# A minibinder for a ribosomal protein N-acetylase

The target was an acetyltransferase, a ribosomal protein N-acetylase: MKIHIVTDRLLMRDMMDEDAQGMFAMDSDAEVHKFLGNKPIATLQEAQKIIASIKQQYIDNGIGRWAVVEKESGDFIGWSGFRLITDVVNERTQYYDLGYRFLKKYWGKGYASETAFASLNHGFKELDFKEIVGIADVAHTASNTILKKVGLIKRNEFIYDGTLHNFYSLSKEEWRENLNK

The starting design was a 74-residue minibinder: MRRRRREREEGLTPEEREFRRKLYKEFDKIYAKLYELMVEAGLNSKENLRELAKPMKKESDELMDFLMKLFKKR

The site combined a hydrophobic patch, the target's Met1, Ile3, Val6 and Leu11, with charged loops around Asp8 and from Lys71 to Asp75. The binder laid its second helix across the patch, while its first and third helices reached the loops. Every structure and outcome here was computed, with no experimental confirmation. We compared each mutant with the baseline, the best design up to that point.

## The second helix and the amino terminus

The first mutant combined R3G, Y31F and V39T, and the prediction placed it below the baseline. In the binder, Arg3 had held no steady contact, Tyr31 had rested against the target's Leu11 and Lys71, and Val39 against its Met1 and Met16. The mutant could not be placed reliably. Threonine's hydroxyl may have suited those methionines poorly, but no mutation was isolated.

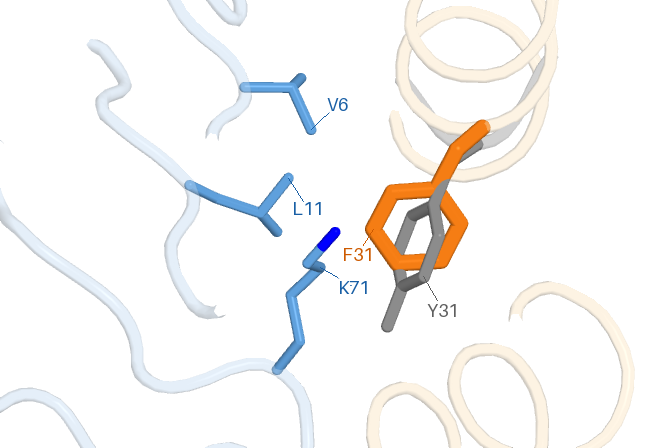
Y31F beside the target's Val6, Leu11 and Lys71, with the old side chain gray, the new one orange and target residues blue. Each close-up shows one of several predicted models, with close polar atoms joined by dashes; a bond that most other predictions lack is treated as absent in the text.

The mutant carrying R2L, D28F and Y31W was expected to bind far more weakly than the baseline. The binder's Arg2 had touched the target's Asp8, and its Asp28 the target's Val6. Two larger rings on neighboring turns of the second helix could have crowded the patch, although the position of the binder became too uncertain to tell.

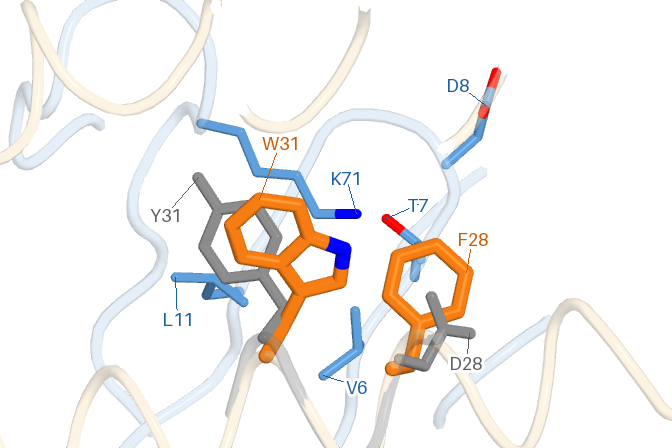
D28F and Y31W laid onto the earlier pose, near the target's Val6, Thr7, Asp8, Leu11 and Lys71.

Now, when it came to R3P, predicted binding stayed about where it was. Neither residue kept a steady contact with the target. Proline is often tolerated at the start of a helix, which is where this one sat.

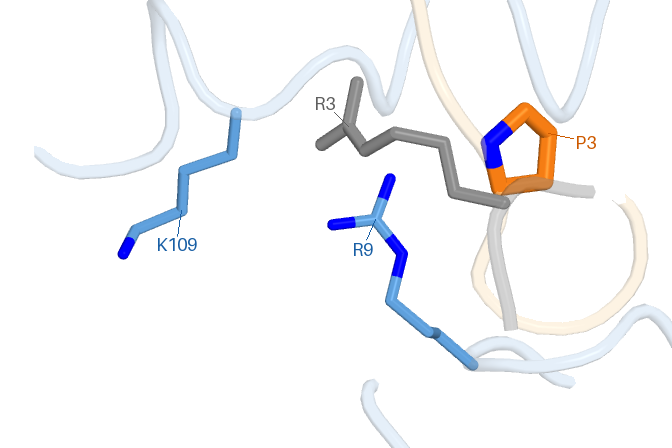
R3P with the target's Arg9 and Lys109.

Applied to the baseline, R2S was roughly neutral for modelled binding. Serine gave up arginine's contact with the target's Asp8, so that contact apparently contributed little. We kept neither of these single mutations.

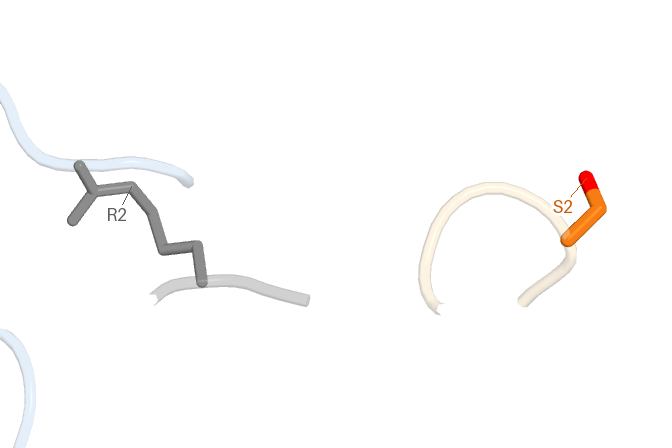
R2S, with the old binder laid onto the new pose and no target residue close enough to draw.

Grafting R2Q, Y31L and V39D onto the baseline greatly loosened its predicted grip, and no dependable arrangement emerged. Since the binder had tolerated losing Arg2, suspicion fell on the second helix. Leucine removed the ring beside the target's Leu11, and aspartate put a charge where valine had met two methionines.

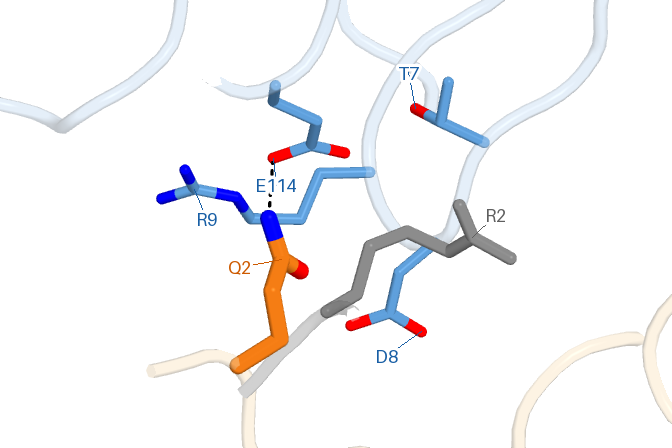
R2Q near the target's Thr7, Asp8, Arg9 and Glu114.

## The hydrophobic patch and its borders

What happened with D28I, A32F and K46R was that computed binding fell sharply. The binder's small Ala32 had sat against the target's Ile3, and its Lys46, on the third helix, had formed a salt bridge with the target's Asp75. Arginine preserved that charge, so added bulk at 28 or 32 seemed the likelier problem, though the model offered no trustworthy complex to inspect.

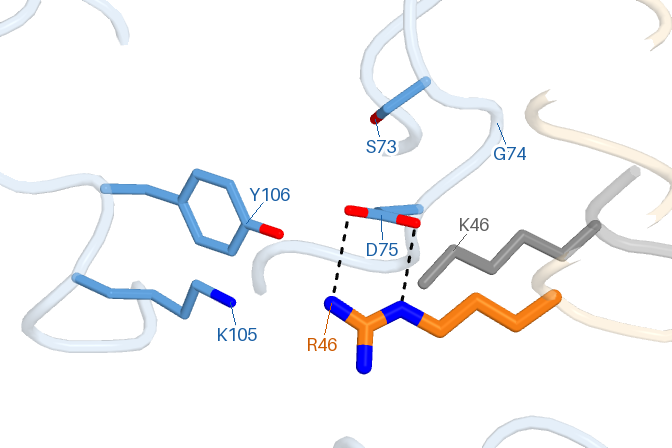
K46R near the target's Ser73, Gly74, Asp75, Lys105 and Tyr106.

The prediction put A32Y, E36V and N44K together far below the baseline, again without a settled placement. Once more a ring replaced the binder's Ala32. Valine also could not supply the side-chain hydrogen bond from Glu36 to the backbone of the target's Ile3, and lysine replaced the loop asparagine that had bonded to the target's Glu18. Any of these could have mattered.

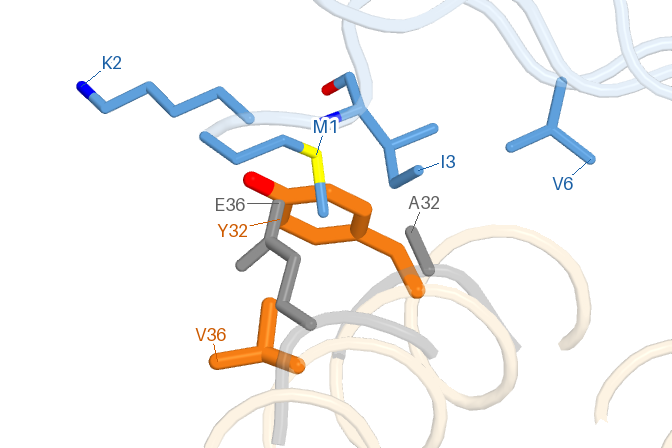
A32Y and E36V laid onto the earlier pose, beside the target's Met1, Lys2, Ile3 and Val6.

The mutant with R5Y, D28Y and K46N would presumably have bound much more weakly than the baseline. It removed the binder's Arg5 from beside the similarly charged Lys71 of the target, which should have eased repulsion. But it also enlarged the residue facing the target's Val6 and removed the charge paired with Asp75. The resulting complex was too uncertain to separate these effects.

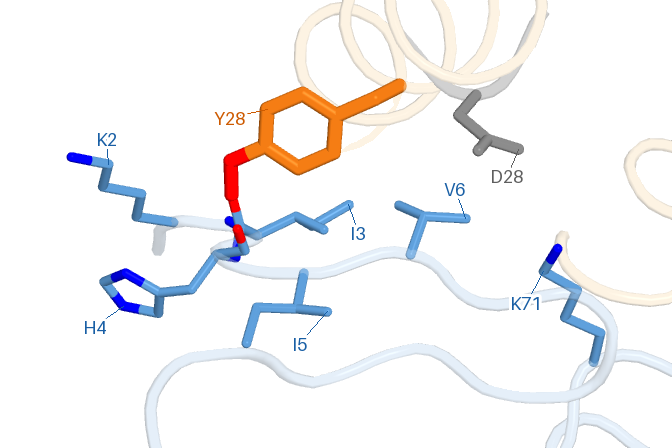
D28Y near the target's Lys2, Ile3, His4, Ile5, Val6 and Lys71.

When it came to R5A, D28I and A53K, modelled binding got far worse, and the binder had no clear seat. Lysine replaced an alanine touching the target's Lys71, plausibly trading one repulsion for another. By now every hydrophobic replacement of the binder's Asp28 had come with a large loss, though always alongside other mutations.

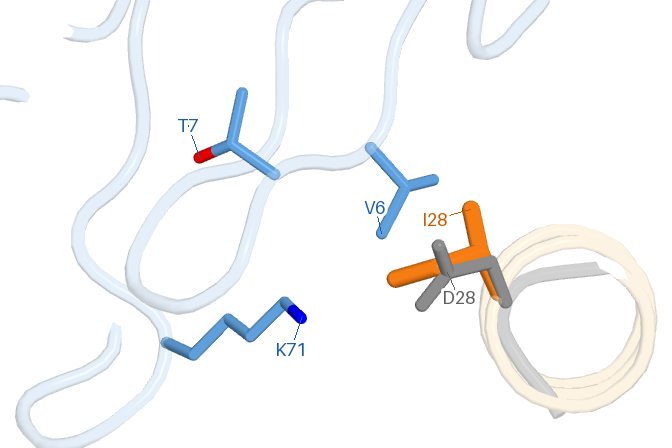
D28I laid onto the earlier pose, near the target's Val6, Thr7 and Lys71.

## The polar rim

Applied to the baseline, K57S made little difference to predicted binding, and we left it behind. This third-helix position had no lasting contact with the target before or after.

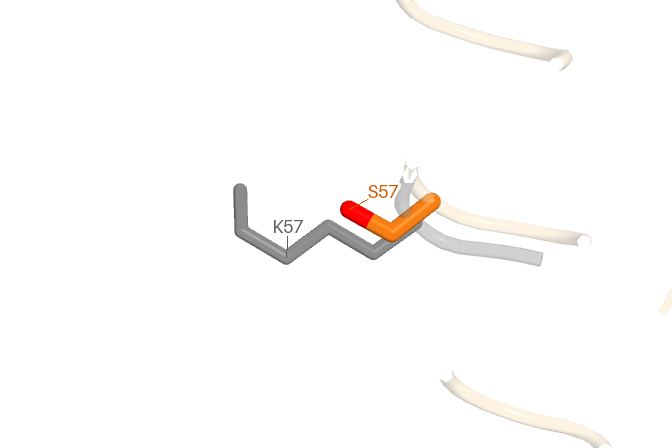
K57S, with no target residue close enough to draw.

Grafting R2S, K22E and E36Q onto the baseline improved its computed grip, and this mutant became the baseline. The binder's Ser2 now hydrogen-bonded to the target's Asp8, while position 22 still had no steady partner. Gln36 bonded to the backbone of the target's Met1 in place of Ile3. An amide can donate hydrogen bonds as well as accept them, which may suit exposed backbone.

Elsewhere, the binder's Asp28 gained a salt bridge with the target's Lys71 and its Leu49 reached Gly74, while contacts with the target's Met16, Ser73 and Lys71 were lost at binder positions 39, 50 and 53. R2S alone had been neutral, but we could not assign the gain to one mutation.

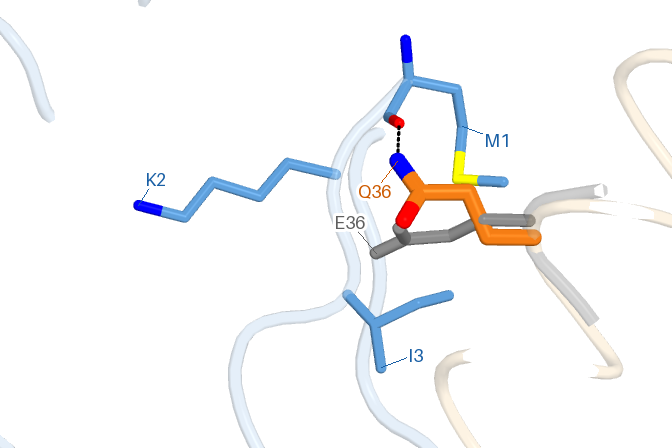
E36Q beside the target's Met1, Lys2 and Ile3.

## Around the target's Val6 and Asp8

What happened with Y31D was that predicted binding went up, so we carried it forward. Tyrosine had lain against the target's Leu11 and Lys71, whereas the shorter aspartate touched Val6. The binder's Asp28 lost its salt bridge and met the target's Thr7. Like-charge encounters moved too: the binder's Arg5 and Lys25 left the target's Lys71 and Lys125, while its Arg6 and Lys29 approached Lys149 and Lys125.

These contacts did not clearly explain the gain. Perhaps a small, acidic residue let the helix settle differently. The ring was evidently dispensable here, so its loss was a doubtful explanation for the earlier mutant containing Y31L.

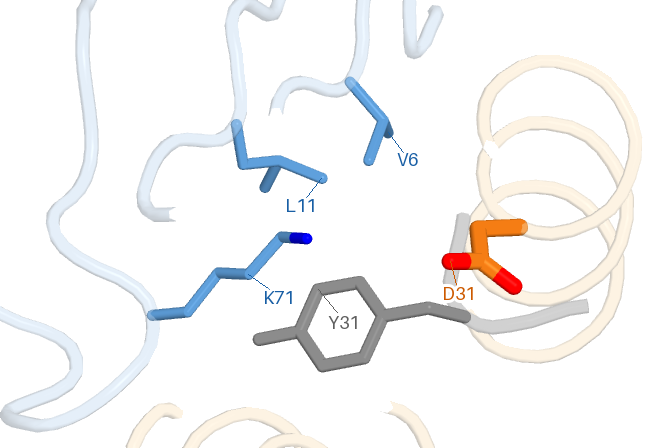
Y31D with the target's Val6, Leu11 and Lys71.

The prediction placed R4K about level with the baseline, and it was not kept. The binder's Arg4 had formed a salt bridge with the target's Asp8, which lysine only grazed. The binder's Lys57 picked up a salt bridge with that same aspartate, possibly compensating.

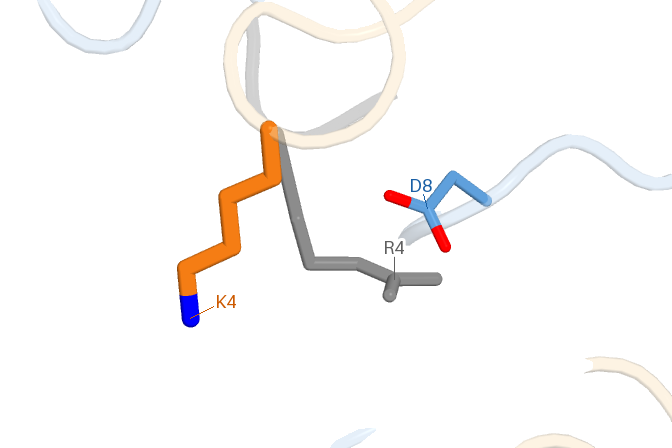
R4K beside the target's Asp8.

## Where the second and third helices met the target

The R50I mutant was expected to bind more strongly and became the baseline. Arginine had lain along the target's Glu72 and Ser73 without a salt bridge. Isoleucine kept both contacts and added Gly74, suggesting that a compact nonpolar side chain fitted this turn better. Farther away, the binder's Glu26 gained a salt bridge with the target's Lys125.

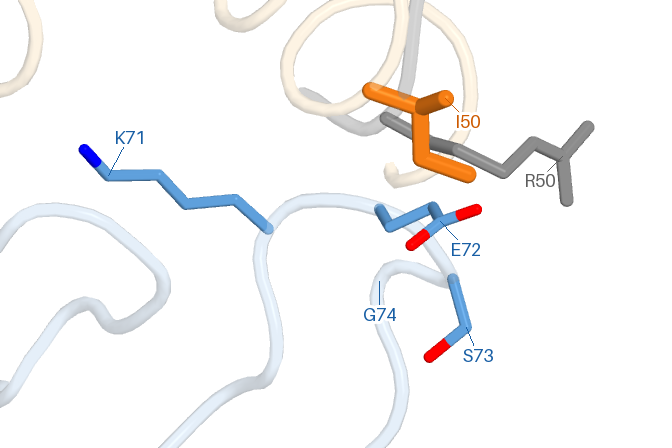
R50I against the target's Lys71, Glu72, Ser73 and Gly74.

Now, when it came to R3P with L49F, modelled binding got better, and we kept both. The binder's Leu49 had lacked a steady contact in the baseline, but phenylalanine reached the target's Leu11, and Pro3 settled against its Arg9. The binder's Tyr35 and Ile50 lost touch with the target's Lys71 and Glu72, respectively. The new hydrophobic contact was an appealing explanation, but R3P had been neutral only in an earlier background, so either mutation could have helped.

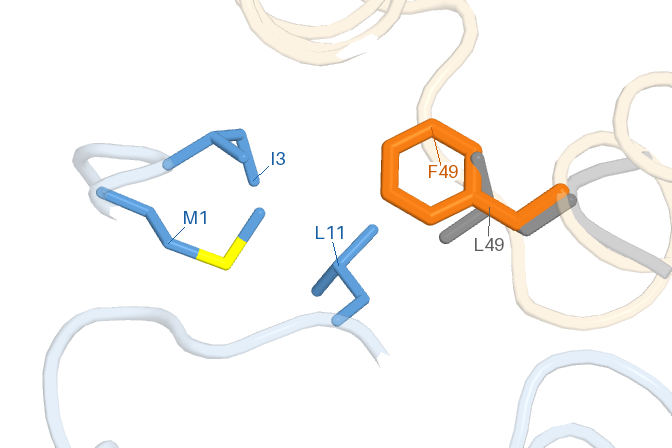
L49F with the target's Met1, Ile3 and Leu11.

Applied to this baseline, Y35V, V39I and F49L strongly disfavored predicted binding and left no reliable complex. The binder's Tyr35 had spanned the target's Ile3, Val6 and Leu11, its Val39 had met Met1 and Ile3, and its Phe49 had covered Leu11. All the replacements were hydrophobic, but removing both rings probably left the patch poorly covered. Leucine at 49 had served in earlier baselines, which pointed toward the other mutations or the combination.

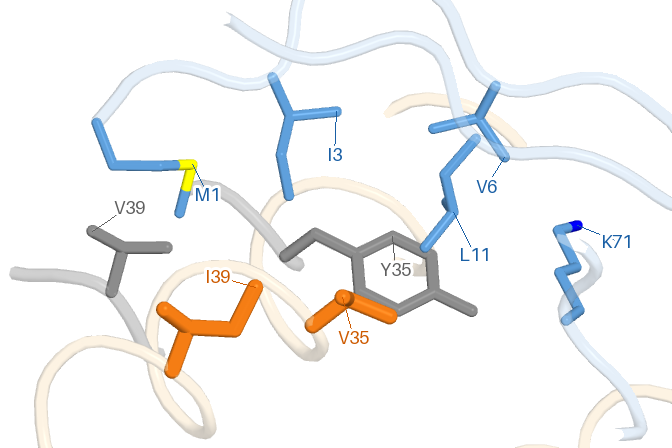
Y35V and V39I near the target's Met1, Ile3, Val6, Leu11 and Lys71.

## What the target wanted

The best design carried R2S, R3P, K22E, Y31D, E36Q, L49F and R50I. It had a confidently modelled interface and was predicted to bind far better than the start.

Its sequence was: MSPRRREREEGLTPEEREFRRELYKEFDKIDAKLYQLMVEAGLNSKENFIELAKPMKKESDELMDFLMKLFKKR

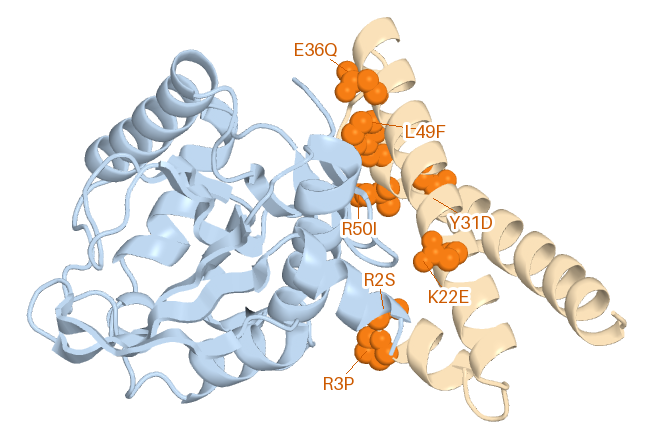
The final complex, with the target pale blue, the binder pale orange and side chains differing from the start as orange spheres.

The predictions favored nonpolar cover for the target's Met1, Ile3, Val6 and Leu11, supplied by the binder's Tyr35, Val39 and Phe49. Beside these they favored short side chains: Asp28, Asp31 and Ala32. Gln36 offered hydrogen bonds to the target's backbone at Met1 and Ile3, and compact Ile50 fitted against its Ser73 and Gly74. The clearest evidence concerned Asp31 and Ile50, each of which helped as a single mutation.

Around the rim, the favored design paired opposite charges: the binder's Arg4 and Arg5 with the target's Asp8, Lys46 with Asp75, Glu22 with Lys125, and Lys29 with Glu126. Binder positions 2, 3, 4 and 57 tolerated the single mutations tried.

The predictions argued against bulky hydrophobic residues at binder positions 28 and 32, polar residues at 39, and shrinking Tyr35 and Phe49 together, although all these warnings came from combined mutations.